# Nanobody design against a bacterial NIPSNAP domain

## The target and its site

The target is a bacterial NIPSNAP domain-containing protein, and the sequence used may be only one domain of it. The site is mostly helix and loop, combining acidic side chains with nonpolar patches and exposed backbone.

Target sequence: MGSQFFLVHHYVKPGMAGQWWQKTGELMSDQSAMGKYVQDCMNLGFYNHSFMPVAQEGPMFCVWEAKEGISEADFQDFIDGPMGPNWGMSALNNNISKINLELTGGQAPYERKL

The starting binder is a 122-residue nanobody: QVQLQESGGGLVQAGGSLRLSCAASGNNFRIYFMGWYRQAPGKERELVAGIYLSGYAVYADSVKGRFTISRDNAKNTVYLQMNSLKPEDTAVYYCAVYTYNRRSYAESGEYWGQGTQVTVSS

Backbone model:
């Protein structure tokens, strides 16, 4: 067995897109801050593999990896909470789906980092 | 708002044990993660151990096998049992909690205790 993968479907809450994208841009342009965020997430048991925004207010898709044993409820709390990609402002509605690796013959969508 | 009350720090000889406690108070908040961070002089604050509502625990590599984290969800209290203590464990230990409030997004956040000194003498 190994780490788990979640598909996350984000929408920006009404009125929050300007603030969320401004903060996102600040973090993505700061290599040191982004590196710290990645390491903090890994210490908490999570790793972001992809970010695929379709529209400014959503949908935006991510694939996250979570350590083996972390529950779907624990991941939902993480992604909705202050350490998730809300940047502390509760800006996103996050719909999660656990990726069922039995349907891909056990093949993970990304090389495991956890 | 969430208020944190830490206890259990102090001076102990190498090889000894301490048990830290942190009680969180505050209504209407989901405390999904409770944990302990530490900061030694001249070093950055680092996660020591944390525990999710489910009981799933994470640990820094340096403390695995020696420290055990647990939580009592009815009391909103987190405990850190520290065994086989080493001088390198000397630091100020901070309780931290992460909250999410679906009814009031402004009340979601991270909250920190004031810190408790743990000193391990050789």
């Amino acid at each position: 067995m190994g780490s788990q993968f979640f598909l996350v479907h984000h929408y920006v809450k009404p009125g929050m897109a300007g603030q969320w994208w401004q903060k996102t841009g600040e973090l993505m342009s700061d290599q040191s801050a982004m590196g710290k965020y990645v390491q903090d997430c890994m210490n908490l048991g999570f790793y972001n593999h992809s970010f695929m925004p379709v529209a400014q207010e959503g949908p935006m898709f991510c694939v996250w990896e979570a350590k083996e044993g972390i529950s779907e409820a624990d991941f939902q709390d993480f992604i909705d909470g202050p350490m998730g990609p809300n940047w502390g402002m509760s800006a996103l509605n996050n719909n999660i789906s656990k990726i069922n690796l039995e349907l891909t013959g056990g093949q993970a969508p990304y090389e495991r980092k956890l | 708002q969430v208020q944190l009350q830490e206890s259990g720090g102090g001076l102990v000889q190498a090889g000894g044990s301490l048990r830290l406690s942190c009680a969180a108070s505050g209504n209407n908040f989901r405390i999904y993660f409770m944990g302990w961070y530490r900061q030694a002089p001249g070093k950055e604050r680092e996660l020591v151990a944390g525990i999710y509502l489910s009981g799933y625990a994470v640990y820094a590599d340096s403390v695995k096998g020696r420290f055990t984290i647990s939580r009592d969800n009815a009391k909103n209290t987190v405990y850190l049992q520290m065994n086989s203590l080493k001088p390198e464990d000397t630091a100020v230990y901070y309780c931290a909690v992460y909250t999410y409030n679906r009814r009031s997004y402004a009340e979601s956040g991270e909250y920190w205790g004031q810190g408790t000194q743990v000193t391990v003498s050789s």

Numbering runs sequentially along each chain and follows no antibody scheme. Every structure and every effect on binding described here is a computational prediction, with no measurement behind it. Each variant is compared with the parent sequence, meaning the best design up to that point.

At the outset, the nanobody's CDR1 lies against the target's Asp77, Gly81, Pro82 and Leu44. CDR2 spans the target's Leu44, Phe46, Asp74 and residues 68 to 70, while CDR3 reaches its Leu44, Asp80, Met83 and Ser90.

## The CDR loops and the target's acidic helix

The first variant has asparagine in place of Glu107, a CDR3 residue with no lasting contact with the target. It is predicted to be a better binder than the parent sequence, and Asn107 is carried forward. The asparagine makes no lasting contact either, so contacts do not explain the gain. Removing a negative charge may help against a site that holds Asp74, Asp77 and Asp80.

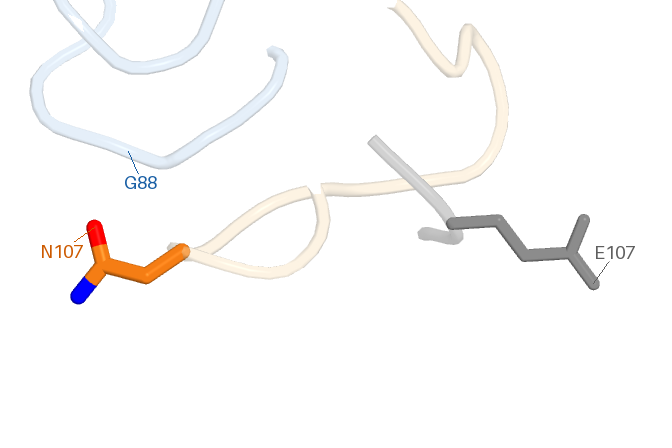
Asparagine in place of Glu107 near the target's Gly88, with the old side chain gray, the new one orange and target residues blue. In every panel, a dashed line is a polar contact in that particular model; only those that persist from model to model count as bonds in the text.

The next edit is arginine in place of Leu53, a CDR2 residue that only grazes the target's Asp74. The prediction makes this binder inferior to the parent sequence, and the leucine stays. Arg53 also just grazes Asp74 and forms no salt bridge, although the binder's Tyr100 picks up a contact with the target's Gly81. A positive charge near an aspartate apparently earns little if the two do not pair.

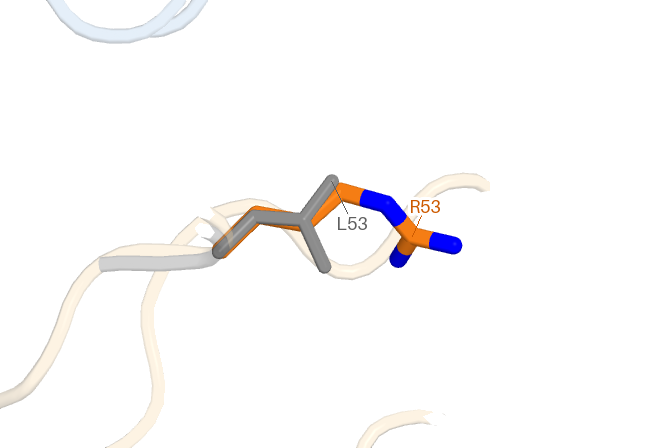
Arginine in place of Leu53, with no target residue close enough to be drawn.

Three CDR3 edits come together: methionine in place of Tyr98, histidine in place of Tyr100 and proline in place of Tyr105. In the parent sequence, Tyr98 rests on the target's Leu44, Pro82 and Met83, Tyr100 on its Asp80, and Tyr105 on its Met89. The modelled interaction benefits, and all three edits are kept.

Met98 covers the same nonpolar patch with a flexible side chain that lacks a hydroxyl. His100 hydrogen bonds to the target's Asp77 and lies against Asp77, Asp80 and Gly81, while Pro105 sits on its Ser90. A compact hydrogen-bond donor plausibly suits the acidic stretch, and proline may stiffen the loop, but no single edit can be given the credit.

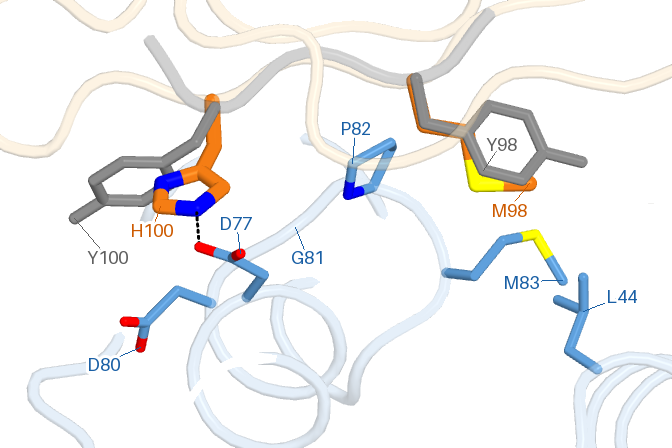
Methionine in place of Tyr98 and histidine in place of Tyr100, with the target's Leu44, Asp77, Asp80, Gly81, Pro82 and Met83.

In CDR1, the next variant has phenylalanine in place of Tyr32, whose side chain lies against the target's Asp77, Phe78, Gly81 and Pro82. Predicted affinity moves upward, and Phe32 joins the parent sequence. The ring keeps all of these contacts except Phe78. Elsewhere, the binder's His100 gains a hydrogen bond to the backbone of Asp77 and its Ser108 settles on Gly81, while its Arg102 loses a salt bridge to Asp80. Glycine and proline offer a good surface for a flat ring, and dropping the hydroxyl may let the loops seat more closely around it.

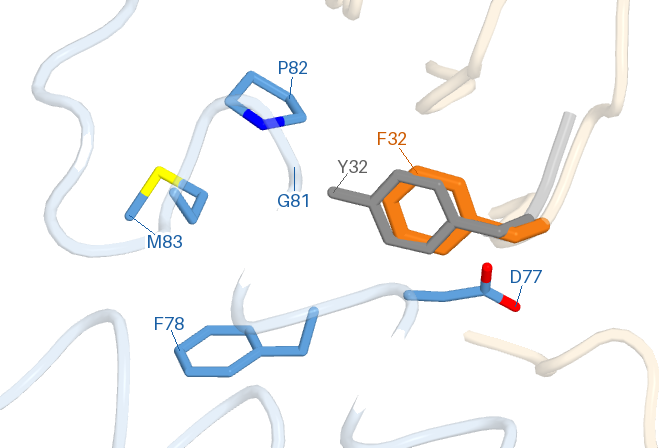
Phenylalanine in place of Tyr32, with the target's Asp77, Phe78, Gly81, Pro82 and Met83.

## CDR2 at Leu44, Phe46 and Asp74

The binder's Tyr52 hydrogen bonds to the backbone of the target's Leu44 and presses against Phe46 and Asp74. With valine in place of Tyr52, the variant is predicted to be a much worse binder, and it is set aside. It cannot be placed on the target with confidence, so there are no new contacts to describe. Valine has neither the reach nor the hydroxyl of tyrosine and probably loses both the packing and the hydrogen bond.

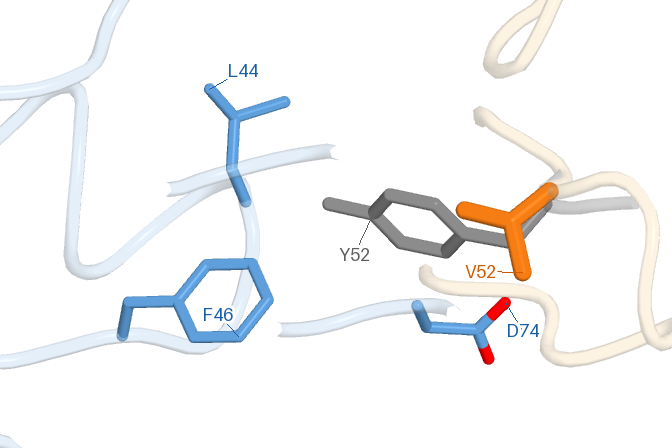
Valine in place of Tyr52, laid onto the parent's pose, with the target's Leu44, Phe46 and Asp74.

Two residues along, the edit is threonine in place of Ser54, which hydrogen bonds to the target's Asp74. The modelled binder is far inferior to the parent sequence, so the serine remains. The nanobody adopts a different pose, in which Thr54 only brushes Asp74. Threonine retains a hydroxyl, so the likely difficulty is its added methyl group, which may not fit with the hydroxyl aimed at the carboxylate.

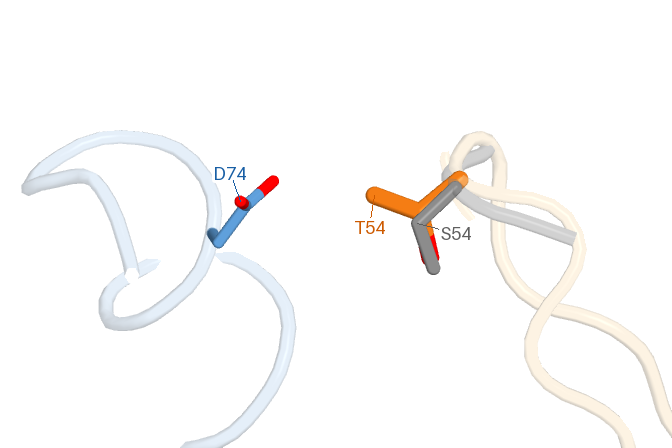
Threonine in place of Ser54, with the old binder laid onto the new pose beside the target's Asp74.

## The stretch from Asp77 to Pro82

One variant combines histidine in place of Arg30, glutamine in place of His100 and phenylalanine in place of Ser108. In the parent sequence, Arg30 forms a salt bridge with the target's Asp77. His100 bonds to the backbone of that residue and touches Asp80, and Ser108 rests on the target's Gly81. The computed interaction suffers badly, and none of the edits is kept. No reliable pose emerges. Disturbing two partners of Asp77 while adding bulk over Gly81 could account for this, though the three effects cannot be separated.

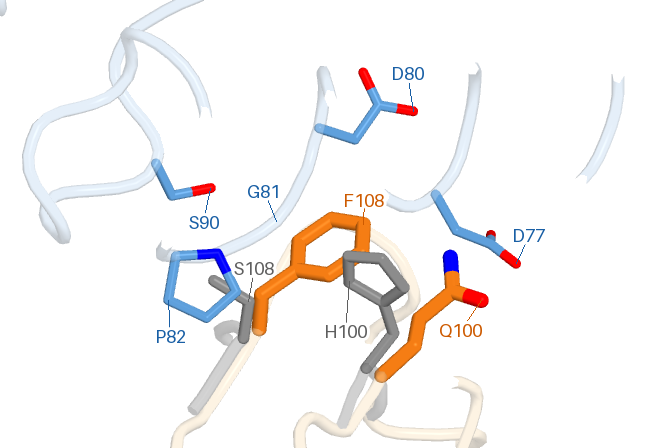
Phenylalanine in place of Ser108 and glutamine in place of His100, with the target's Asp77, Asp80, Gly81, Pro82 and Ser90.

The next edit is lysine in place of Gly109, a CDR3 residue in faint contact with the target's Pro82. Predicted affinity hardly moves, and the parent sequence stands. Lys109 touches Pro82 just as lightly. The long side chain presumably points toward solvent, where it neither clashes nor finds a partner.

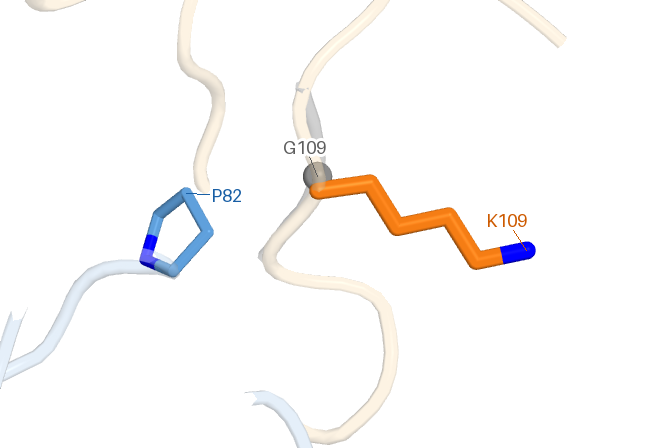
Lysine in place of Gly109, with the target's Pro82.

## The surface around Leu44

Glycine in place of Tyr52 removes the whole side chain that bridges the target's Leu44 backbone, Phe46 and Asp74. This variant is predicted to bind far worse than the parent sequence and is dropped. As with valine, its position on the target is uncertain. Both results suggest that the tyrosine anchors CDR2, and glycine may also loosen the loop.

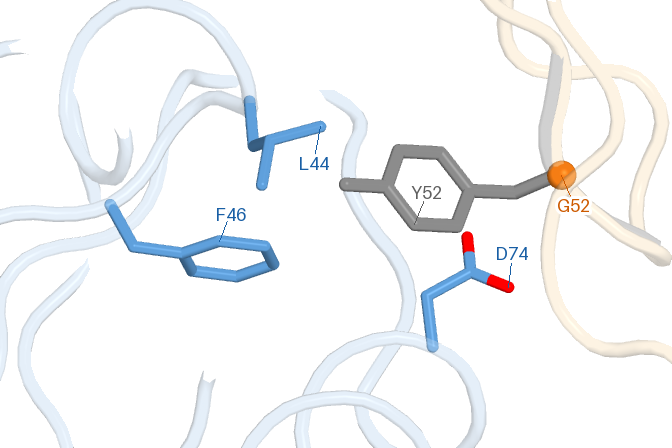
Glycine in place of Tyr52, laid onto the parent's pose, with the target's Leu44, Phe46 and Asp74.

The binder's Phe33, in CDR1, leans on the target's Leu44. Alanine in place of Phe33 gives a binder that is computed to be inferior, so the phenylalanine is retained. Ala33 has no persistent contact with the target. A methyl group seems too short to reach the leucine, leaving part of that nonpolar surface uncovered.

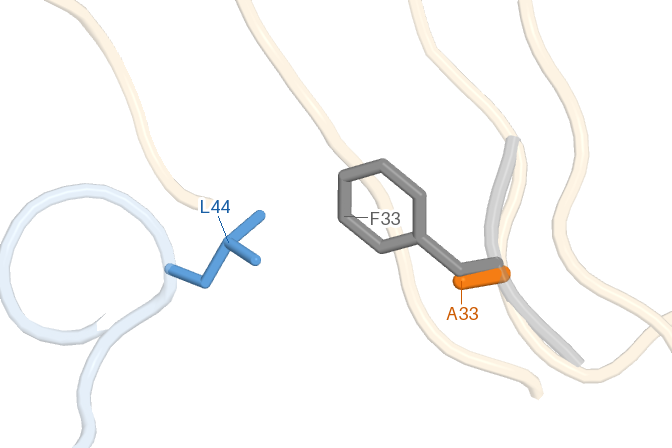
Alanine in place of Phe33, with the target's Leu44.

## Around Gly81 and Asp74

The next variant has tyrosine in place of Ser108, the small CDR3 residue on the target's Gly81. The predicted interaction suffers heavily, and the edit is not adopted. Tyr108 does hydrogen bond to the target's Asp80 and lies against Asp80 and Gly81. However, the binder's Phe32 loses Gly81 and Pro82, and its Met98 loses Leu44. The large ring appears to gain its contacts by displacing more valuable ones. The earlier variant containing Phe108 fits this reading, although it had other edits too.

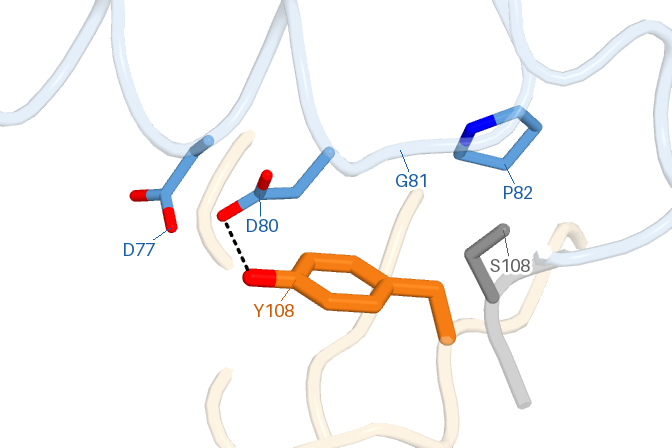
Tyrosine in place of Ser108, with the target's Asp77, Asp80, Gly81 and Pro82.

Another variant edits all three loops, with tyrosine in place of Phe32, methionine in place of Leu53 and asparagine in place of Gly109. Phe32 covers the target's Asp77, Gly81 and Pro82, while Leu53 skims Asp74 and Asp77, and Gly109 skims Pro82. Modelled affinity falls sharply, and the parent sequence is unchanged. Tyr32 touches the same three residues, Met53 skims only Asp74, and Asn109 sits more firmly on Pro82. These small shifts do not explain so large a loss. Restoring the hydroxyl at position 32 undoes an earlier gain and may contribute, but its share is unknown.

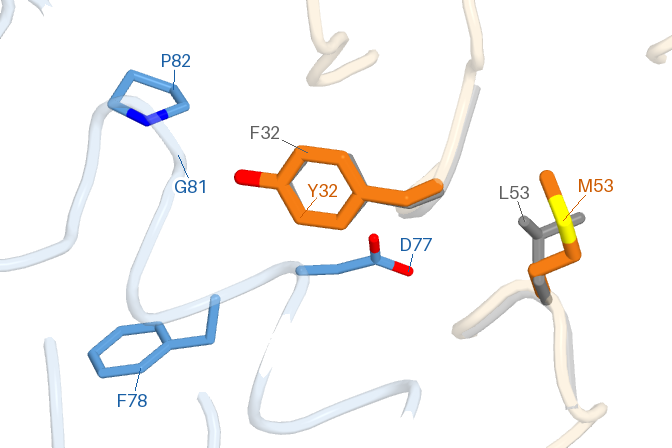
Tyrosine in place of Phe32 and methionine in place of Leu53, with the target's Asp77, Phe78, Gly81 and Pro82.

Histidine in place of Ser54 puts a different donor at the hydrogen bond to the target's Asp74. The variant is expected to be a much worse binder than the parent sequence and is discarded. His54 keeps a hydrogen bond to Asp74 and also packs against it. Yet the binder's His100 loses its bond to the Asp77 backbone, and its Ser108 leaves Gly81. Taken with threonine, this suggests that position 54 needs a very small donor, since a larger one seems to shift the rest of the nanobody.

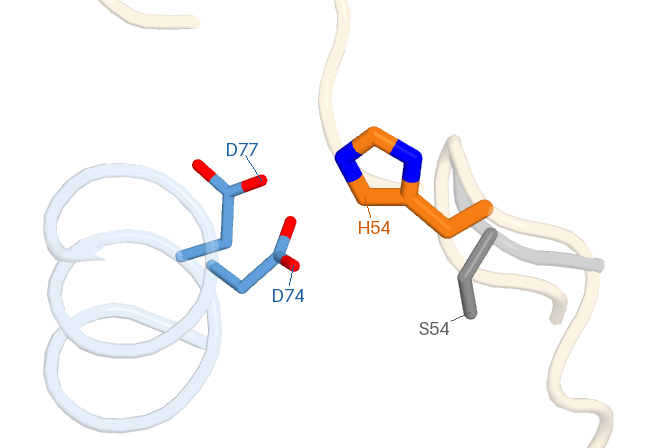
Histidine in place of Ser54, with the old binder laid onto the new pose beside the target's Asp74 and Asp77.

The next edit is leucine in place of Phe32, the ring over the target's Asp77, Gly81 and Pro82. In the prediction, this binder is far inferior, so Phe32 stays. No dependable pose is found. Nonpolar character alone appears insufficient: both tyrosine and phenylalanine can lie across this surface, whereas branched leucine probably cannot.

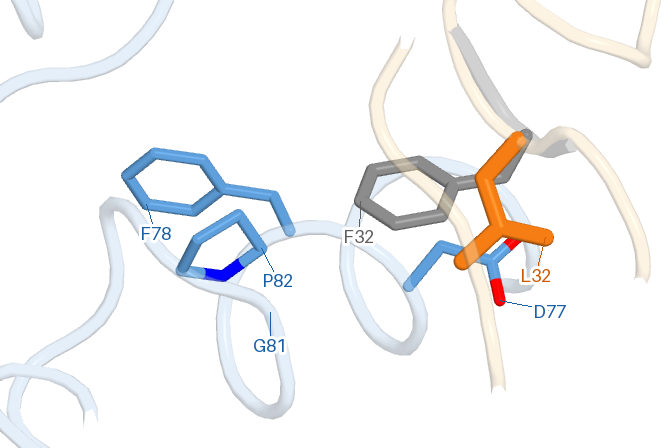
Leucine in place of Phe32, laid onto the parent's pose, with the target's Asp77, Phe78, Gly81 and Pro82.

## Lys13, Ser90 and the Leu44 patch

In CDR3, one variant has histidine in place of Ala106, which makes only glancing contact with the target's Lys13 and Ser90. The computed interaction is essentially unaffected, and the alanine is kept. His106 packs against Lys13, and its backbone hydrogen bonds to Ser90. These contacts probably lie at the exposed rim, where they do little more than replace contacts with water.

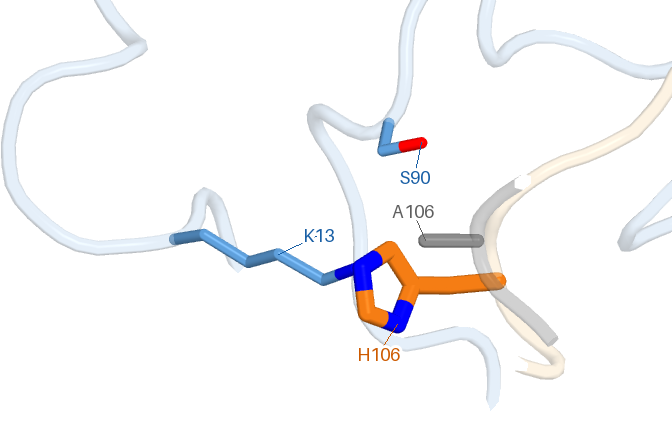
Histidine in place of Ala106, with the target's Lys13 and Ser90.

A further variant carries leucine in place of Tyr52, glutamine in place of Leu53 and proline in place of Gly109. Tyr52 holds the target's Leu44 backbone, Phe46 and Asp74. Leu53 lightly touches Asp74 and Asp77, and Gly109 lightly touches Pro82. Predicted affinity drops steeply, and none of the edits is carried forward. The pose is again unresolved. Loss of Tyr52 is the likeliest cause, given the valine and glycine variants, but the other two edits may add to it.

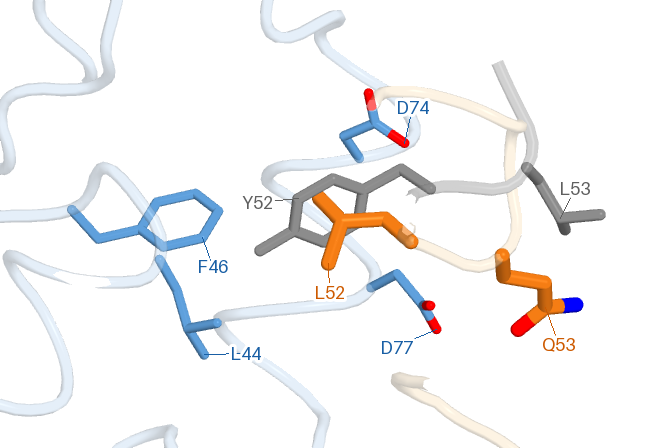
Leucine in place of Tyr52 and glutamine in place of Leu53, with the target's Leu44, Phe46, Asp74 and Asp77.

Serine in place of Phe33 exchanges the ring on the target's Leu44 for a small polar group. This variant is predicted to be a far worse binder and is not kept. Unlike the alanine variant, it yields no trustworthy pose. Both edits remove the ring, and serine may cost more because it also puts a hydroxyl beside a nonpolar surface.

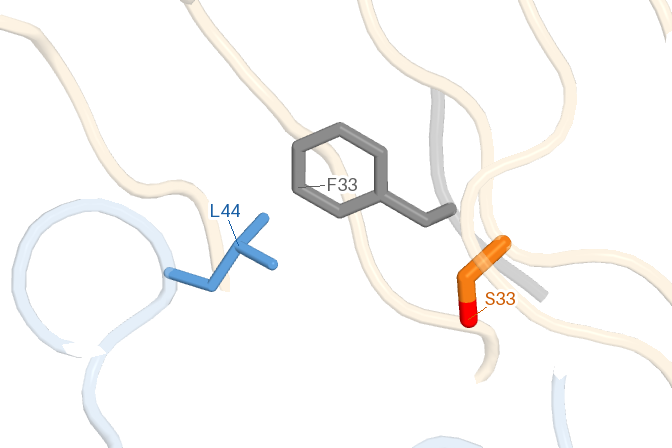
Serine in place of Phe33, with the target's Leu44.

## The resulting design

The best design is the parent sequence carrying Phe32, Met98, His100, Pro105 and Asn107. It is predicted to bind far better than the starting nanobody, and its interface is modelled with confidence.

Its sequence is: QVQLQESGGGLVQAGGSLRLSCAASGNNFRIFFMGWYRQAPGKERELVAGIYLSGYAVYADSVKGRFTISRDNAKNTVYLQMNSLKPEDTAVYYCAVMTHNRRSPANSGEYWGQGTQVTVSS

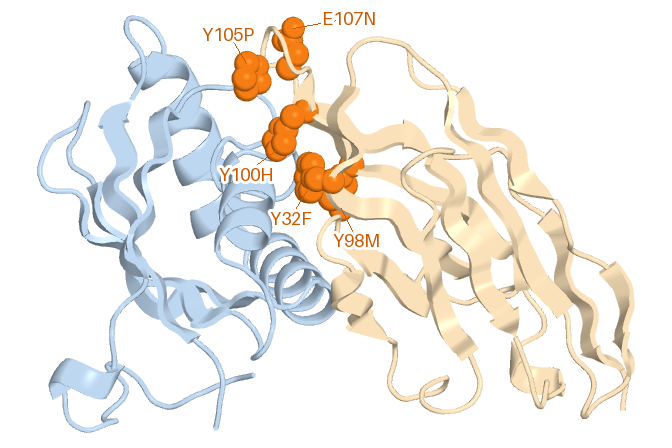
The whole final complex, with the target pale blue, the binder pale orange and the side chains that differ from the start as orange spheres.

## What this target wants from a binder

The predictions favor aromatic side chains at three binder positions. Tyr52 packs against the target's Phe46 and Asp74 while bonding to its Leu44 backbone. Phe33 covers the Leu44 side chain, and Phe32 lies across Asp77, Gly81 and Pro82, where it does better than tyrosine. Every smaller replacement tried at these positions lowers predicted binding.

On the acidic helix, the favored design meets the target's Asp74 with the small donor Ser54, and its Asp77 with Arg30 and His100. Met98 covers the nonpolar patch of Leu44, Pro82 and Met83. Positions 30, 98 and 100 were edited only in combinations, so their individual importance is less certain. The binder's Leu47 on Asn43, Tyr56 along residues 68 to 70 and Glu110 on Pro82 also belong to the interface but remain untested.

The predictions argue against added bulk at binder positions 54 and 108, even when it brings a hydrogen bond, and against arginine at 53. They prefer asparagine to glutamate at 107, and they tolerate histidine at 106 and lysine at 109 without clear gain. Overall, they favor keeping the three aromatic anchors and the small serines seated over adding contacts that disturb them.